Target, a DUF3197 domain-containing protein: MELVGTRGAPRETLADLKDALKGLSFDQAVVTLVTDWQDQRKNARYAVFVRDGSRHILTMDAFGPRFGPEGDDALREMVEWFQARGVTHFYESVFPPSEYSGLFELDGAEATALLVATANPADPLLYIRRGYTSRM

Starting nanobody: EVQVVESGGGLVQPGGSLRLSCAASGFSLSSSTIVMGWYRQAPGNQHERVAIILSSGYTLYPDSVKGRFTISRDNAKNTGYLQMNSLKSEDTAVYYCAAINILSIIPKYWGQGTQVTVSS

Structure prediction before any mutation:
């Protein structure tokens, strides 16, 4: 498990993620959006978990409306960036706030297993449309 | 071909116990990349995570079942289990076993489910 980025810093975290993903095979990549789903996504924070067989990359939470317009824009840009590179496997893992905070303190193998076990298929269009419902 | 099949559901009185089984075929539960989980769905509700057992043997439960339910596995029989004690009417649901390959693009392989009904 490679941890990247800085909590609450959307642009820095997105840049760090892109740098960490150099050399990754995107046609086999699985992208999981990791969220606390606060206020039906209107105040949600997101981290991103990317796996490509043996490589597992988790960002700090820096994306989504919890971190203002910049955080929300970075979420959209990140999903668009993955789609442009051929990623077709998107998931979402939802954690209550108490479990979410502890996720980044787990051993890497335990965190991976929990993220995979809690993941449900997600429609990437939910995150890339301007004015999506989570901003109401 | 990867499959899981649940069994052991039925009708039980409140306060009673049931043991569900999850027979796996086409893969080994002893694999370090396989996580086994139990989920449930009541009518009109979404799937609820009930129990996960990691390859390390570490177990996770939501508060609604913690202390009452125990997930385990027998690698020699390639079978997972959910021991459900002190059952309540709110535990009534279809219970699903999932085999979860943490390296797979589509990680969860579901069984067909087994009905558990807790009723006096």
């Amino acid at each position: 498990m490679e941890l990247v980025g800085t909590r609450g810093a959307p642009r820095e975290t997105l840049a760090d993620l892109k740098d960490a993903l150099k050399g990754l095979s995107f046609d086999q990549a699985v992208v999981t959006l990791v969220t606390d789903w606060q206020d039906q996504r209107k105040n949600a924070r997101y981290a991103v978990f990317v796996r490509d067989g043996s490589r597992h990359i988790l960002t700090m939470d820096a994306f989504g409306p919890r971190f203002g317009p910049e955080g929300d824009d970075a979420l959209r840009e990140m999903v668009e960036w993955f789609q442009a590179r051929g990623v077709t496997h998107f998931y979402e893992s939802v954690f209550p706030p108490s479990e979410y905070s502890g996720l980044f303190e787990l051993d890497g193998a335990e965190a991976t297993a929990l993220l995979v076990a809690t993941a449900n298929p997600a429609d990437p269009l939910l995150y890339i449309r301007r004015g999506y419902t989570s901003r109401m | 071909e990867v499959q899981v099949v649940e069994s052991g559901g039925g009708l039980v009185q409140p306060g009673g116990s049931l043991r569900l089984s999850c027979a796996a075929s086409g893969f080994s539960l002893s694999s370090s990349t396989i996580v086994m989980g139990w989920y449930r769905q009541a009518p009109g509700n979404q799937h609820e995570r009930v129990a996960i057992i990691l390859s390390s043997g570490y177990t996770l439960y939501p508060d609604s079942v913690k202390g009452r339910f125990t997930i385990s596995r027998d690698n020699a029989k390639n079978t997972g289990y959910l021991q459900m004690n002190s059952l309540k009417s709110e535990d009534t649901a279809v219970y699903y076993c999932a085999a979860i390959n943490i390296l797979s693009i589509i990680p969860k392989y579901w069984g067909q489910g087994t009905q558990v009904t807790v009723s006096s």

The site centred on a target helix carrying E110, A113, L114, V116 and A117. Binder V35 in CDR1, I52, L54 and L60 in CDR2, and I100, I102 and P107 in CDR3 covered this largely nonpolar face. CDR3 also reached target strand residues V30 and R51.

All structures and effects on binding were computed, not measured. Each variant was compared with the parent sequence, meaning the best design up to that point. Residues below belong to the binder unless assigned to the target.

## Variant 1: I102Q and I105E

For the I102Q/I105E variant, predicted binding deteriorated. In CDR3, I102 had rested on target T112, A113 and V116, and I105 on target Q28, V30 and H89. The variant could not be placed reliably, but polar side chains plausibly suited these largely hydrophobic contacts poorly.

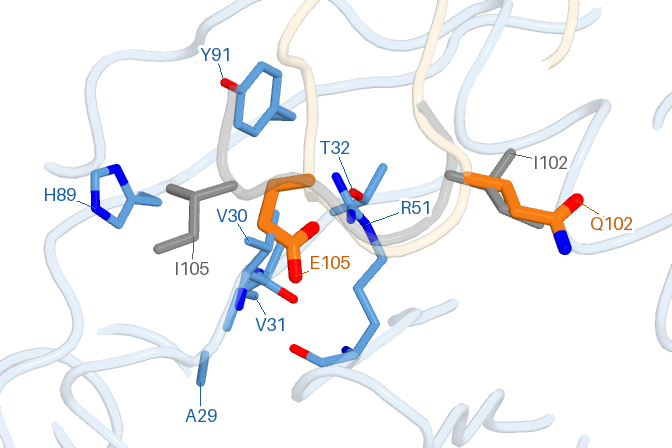
I102Q and I105E overlaid on the parent pose near target V30, R51 and Y91, with old side chains gray, new ones orange and target residues blue. The close-ups each come from a single predicted structure, whose polar contacts are dashed; the discussion ignores those that don't recur across predictions.

## Variant 2: I102N and I105W

The modelled interaction between the target and the I102N/I105W variant suffered. Besides packing, these isoleucines had formed backbone hydrogen bonds to target R51 and Y91. No dependable pose emerged, so either asparagine's polarity or tryptophan's bulk could have been responsible.

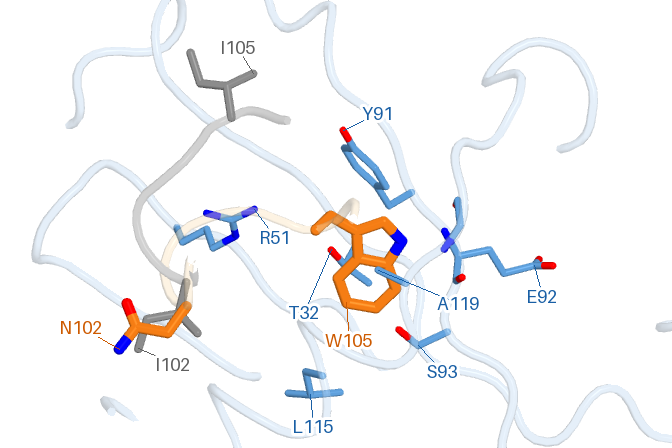
I102N and I105W overlaid on the parent pose near target R51, Y91 and L115.

## Variant 3: S104E and K108R

S104E with K108R strengthened predicted binding, and this variant became the parent sequence. In CDR3, position 104 kept its backbone hydrogen bond to target R51. R108, like the lysine, bonded to the backbone of target A117 and A119, though it lost the packing on A117.

Glutamate may have complemented the positive charge of target R51, or arginine's guanidinium group may have engaged backbone carbonyls better. Neither swap was tested alone.

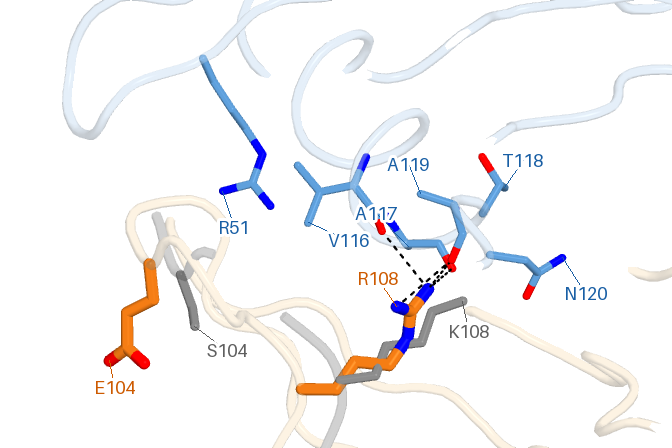
S104E and K108R with target R51, A117 and A119.

## Variant 4: S56H and I102W

For the S56H/I102W variant, computed binding deteriorated sharply. In the parent sequence, S56 of CDR2 had hydrogen-bonded to target E110, while I102 lay against target A113 and V116. The larger rings may have crowded the helix, although the new pose was too uncertain to show this.

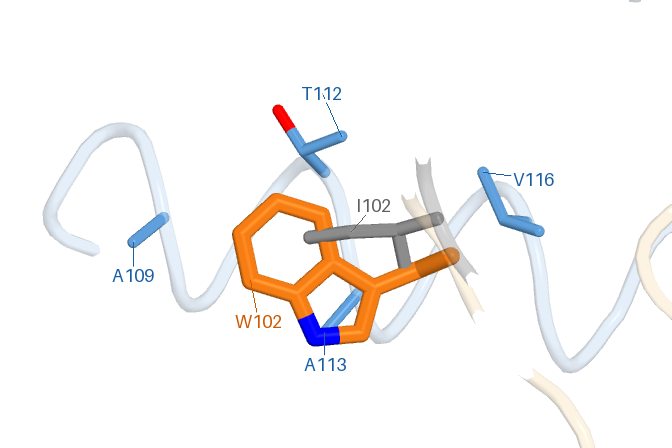
I102W beside target T112, A113 and V116.

## Variant 5: I52F and L54E

The predicted interaction suffered greatly with I52F and L54E, both in CDR2. I52 had grazed target L114, A117 and T118, and L54 had leaned on target E110 and A113. No reliable placement was found. Repulsion between E54 and target E110 was one plausible cause, and the bulk of F52 another.

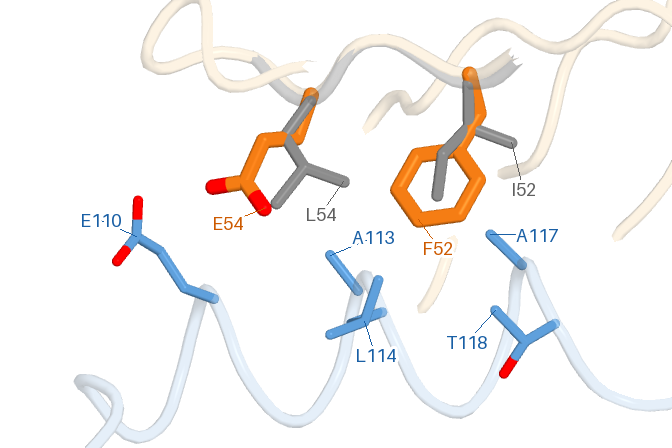
I52F and L54E overlaid on the parent pose near target E110, A113 and A117.

## Variant 6: N101F and I106D

N101F with I106D strengthened modelled binding, and both swaps were carried forward. Neither CDR3 position touched the target consistently before or after, so contacts did not explain the gain. An effect on loop shape was possible.

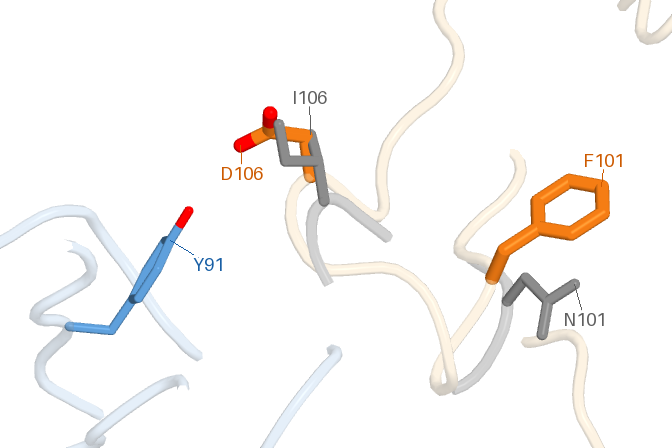
N101F and I106D with target Y91.

## Variant 7: I105T and R108N

For the I105T/R108N variant, binding was predicted to deteriorate. I105 had packed against target V30, whereas threonine only brushed target Q28, V30 and R51. N108 lost arginine's hydrogen bonds to the backbone of target V116, A117 and A119. Both replacements were probably too short to maintain the old contacts.

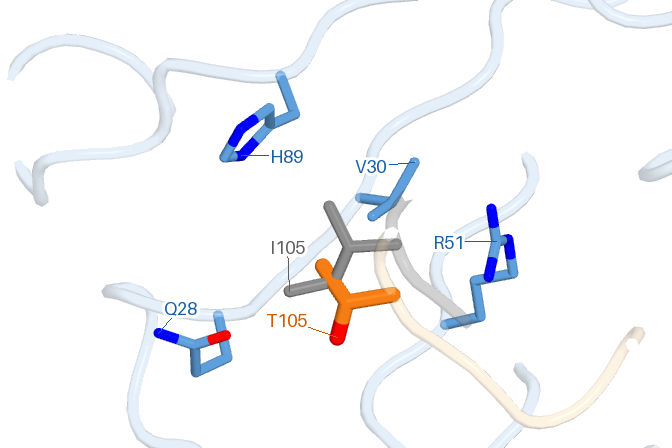
I105T near target Q28, V30 and R51.

## Variant 8: I102Q and R108E

The computed interaction with the I102Q/R108E variant suffered heavily, leaving no trustworthy pose. Glutamine put a polar group where I102 had covered target A113 and V116. Glutamate could not donate the hydrogen bonds that R108 had made to the target backbone, and its charge was probably unwelcome near the carbonyls at the helix end.

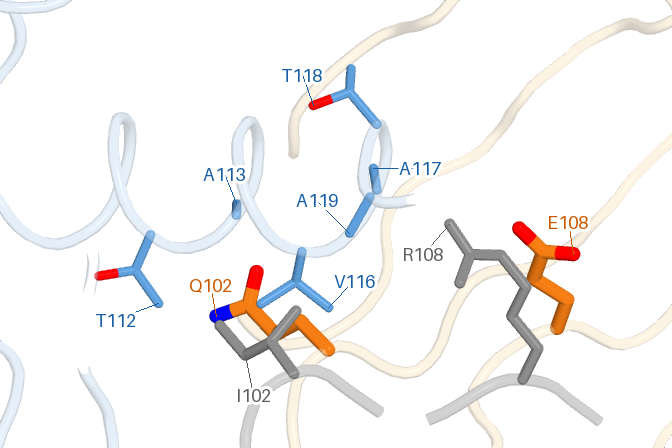
I102Q and R108E with target A113, V116, A117 and A119.

## Variant 9: L54F and R108H

L54F with R108H greatly weakened predicted binding. F54 still met the helix, contacting target A113 and L114 where leucine had contacted target E110 and A113. H108 only skimmed the residues to which arginine had hydrogen-bonded. Histidine's shorter reach was a likely cause, though a cost from phenylalanine could not be excluded.

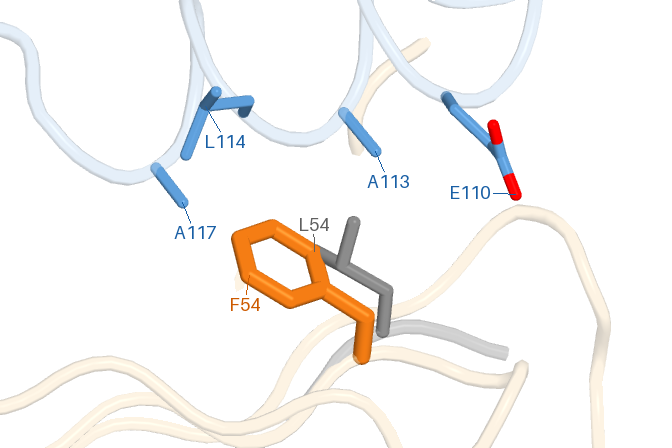
L54F beside target E110, A113 and L114.

## Variant 10: I102D and I105T

For the I102D/I105T variant, modelled binding deteriorated severely. Position 102 lost its hold on target A113 and V116, position 105 left target V30, and the binder shifted. Packing of I52 on target A117 and of P107 on target V116 disappeared, as did the backbone bond from E104 to target R51.

New contacts, from Y58 to target L106 and L114 and from L60 to target F95, did not compensate. The isoleucine pair thus appeared to anchor the wider interface.

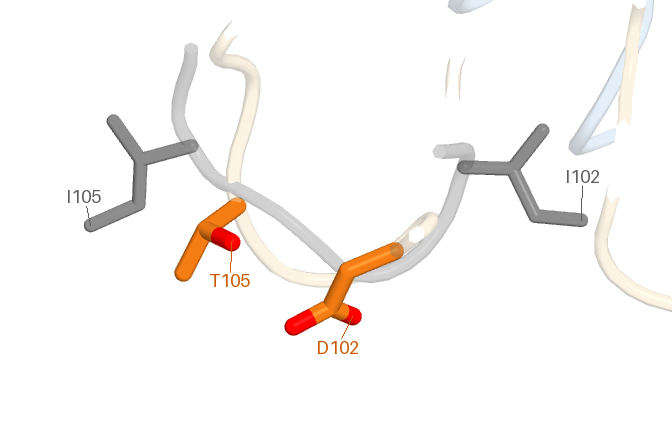
I102D and I105T, with the old binder overlaid on the new pose and no target residue near enough to draw.

## Variant 11: L54D and I105L

The predicted interaction suffered greatly with L54D and I105L. L54 had contacted target E110 and A113, and I105 target V30, but the variant had no dependable pose. Aspartate may have repelled target E110. Leucine preserved hydrophobicity at 105, though its different branching could also have mattered.

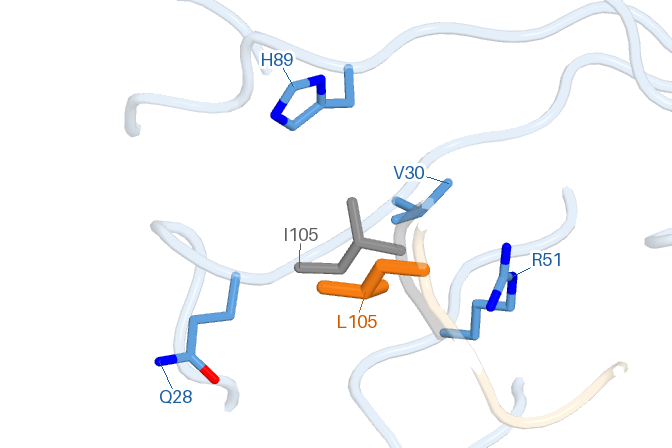
I105L near target Q28, V30, R51 and H89.

## Variant 12: L54N and E104K

L54N with E104K sharply weakened computed binding, and the pose was unresolved. Asparagine offered less nonpolar surface where L54 had met target E110 and A113. The bond from E104 to target R51 had used the binder's backbone, which lysine retained, but a positive side chain there may have been repelled.

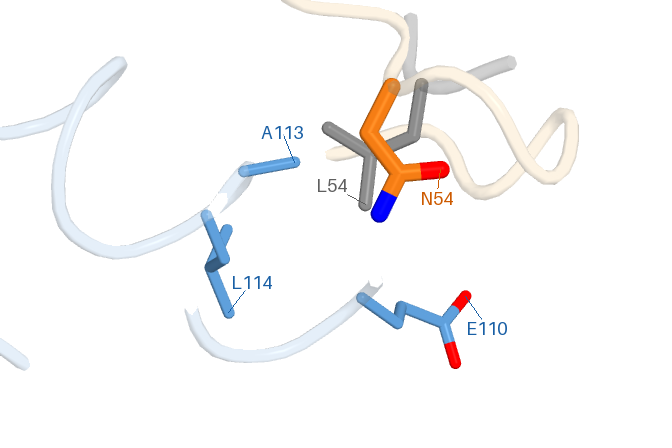
L54N overlaid on the parent pose near target E110, A113 and L114.

## Variant 13: M36L and Y58M

For the M36L/Y58M variant, predicted binding improved, making it the parent sequence. In CDR2, Y58 had made only glancing contact with target E110 and L114, whereas M58 settled against E110, perhaps helped by its flexibility. Position 36 in CDR1 had no lasting target contact in either form, but an indirect contribution remained possible.

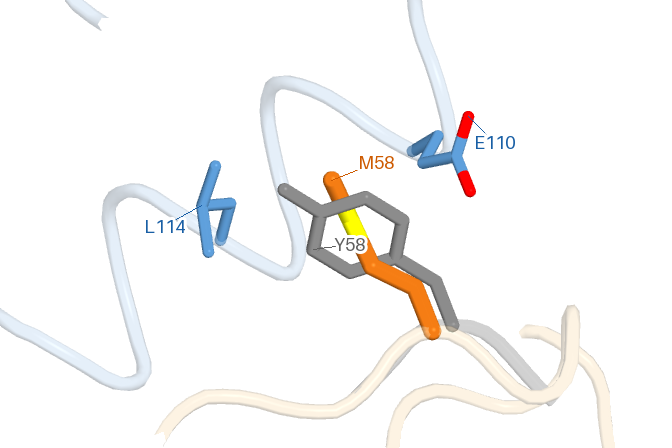
Y58M beside target E110 and L114.

## Variant 14: S56F and L60Y

The modelled interaction with the S56F/L60Y variant suffered. F56 traded serine's hydrogen bond to target E110 for packing on target A109 and E110. Y60 rested on target L114, which leucine had only grazed, and K66 gained a salt bridge with target E99. Depriving the target E110 carboxylate of a polar partner may have outweighed these additions.

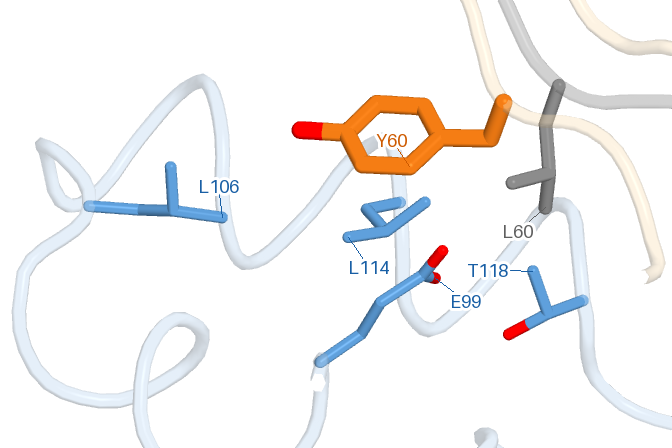
L60Y among target E99, L106, L114 and T118.

## Variant 15: M58N and I105D

M58N with I105D greatly weakened predicted binding. N58 replaced packing against target E110 with a hydrogen bond. D105 kept only faint contacts, losing both the packing on target V30 and the backbone bond to target R51, while V35 came away from target A117. A charge facing nonpolar valine was the likelier problem, though the swaps were not separated.

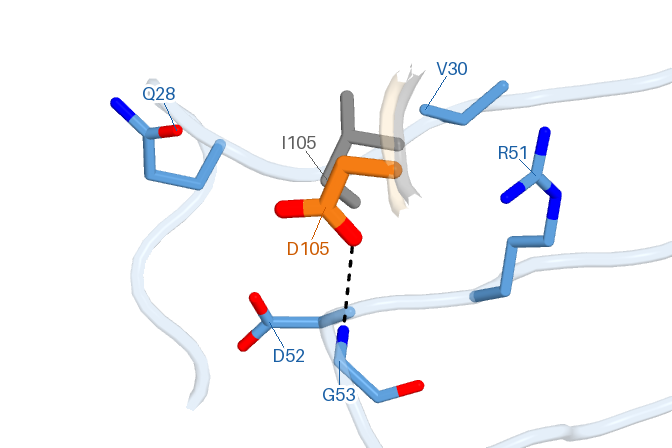
I105D near target Q28, V30, R51 and G53.

## Variant 16: I100T and I105R

For the I100T/I105R variant, computed binding deteriorated. T100 kept contact with target A117 and added target V116. R105 hydrogen-bonded to target H89 but gave up isoleucine's contacts with target V30 and R51. Elsewhere, K66 gained a salt bridge to target E99, and I52 lost its packing on target A117. The new polar contacts apparently did not repay these losses.

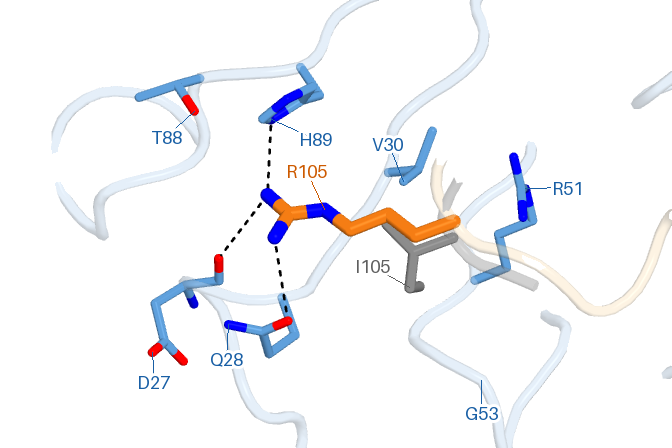
I105R near target V30, R51 and H89.

## Variant 17: L103N and P107G

The predicted interaction suffered with L103N and P107G, both in CDR3. Position 103 lightly touched target G53 and H56 before and after, but glycine lost proline's contact with target V116. Removing the ring may also have loosened the loop.

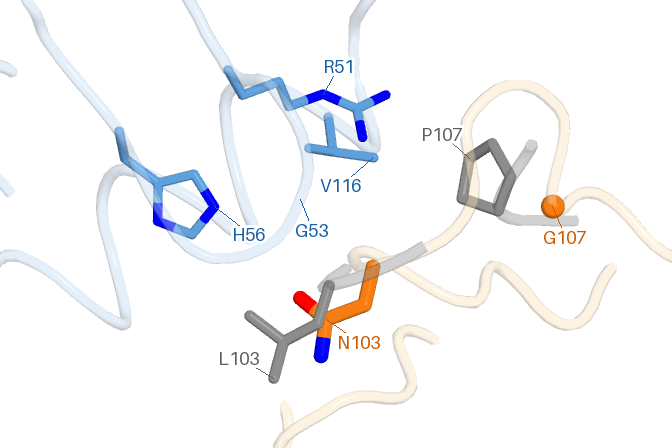
L103N and P107G with target G53, H56 and V116.

## What the predictions favored

The best design was variant 13, carrying M36L, Y58M, N101F, S104E, I106D and K108R: EVQVVESGGGLVQPGGSLRLSCAASGFSLSSSTIVLGWYRQAPGNQHERVAIILSSGMTLYPDSVKGRFTISRDNAKNTGYLQMNSLKSEDTAVYYCAAIFILEIDPRYWGQGTQVTVSS

Its predicted binding was far better than that of the starting nanobody, with moderate confidence in the modelled interface.

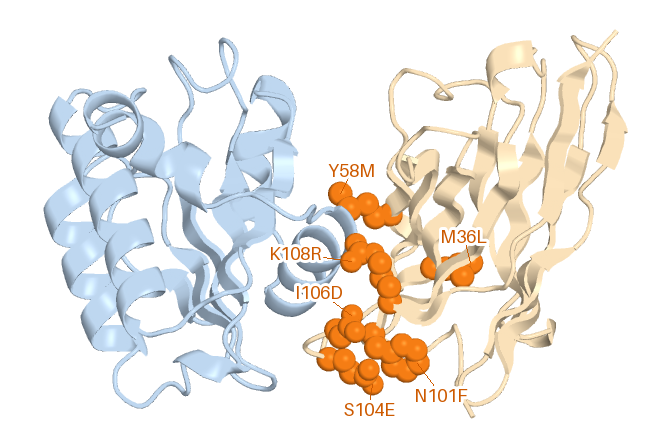
The final complex, with the target pale blue, the binder pale orange and side chains changed from the start as orange spheres.

The predictions favored aliphatic side chains over the target helix face of A113, L114, V116 and A117, supplied by binder V35, I52, L54, I100, I102 and P107, along with I105 against target V30. Around this core they favored hydrogen bonds: a small polar S56 for target E110, the backbone of E104 and I105 for target R51, and a long donor, R108, for the carbonyls at the helix end. M58 added packing on target E110, and framework R49 bonded to the backbone of target T118.

The predictions disfavored polar, charged or bulky aromatic replacements at 54, 102 and 105, shorter or acidic residues at 108, rings at 56, lysine at 104 and glycine at 107. Because all swaps came in pairs, these preferences were inferences, best supported at 54, 102, 105 and 108, where several different variants agreed.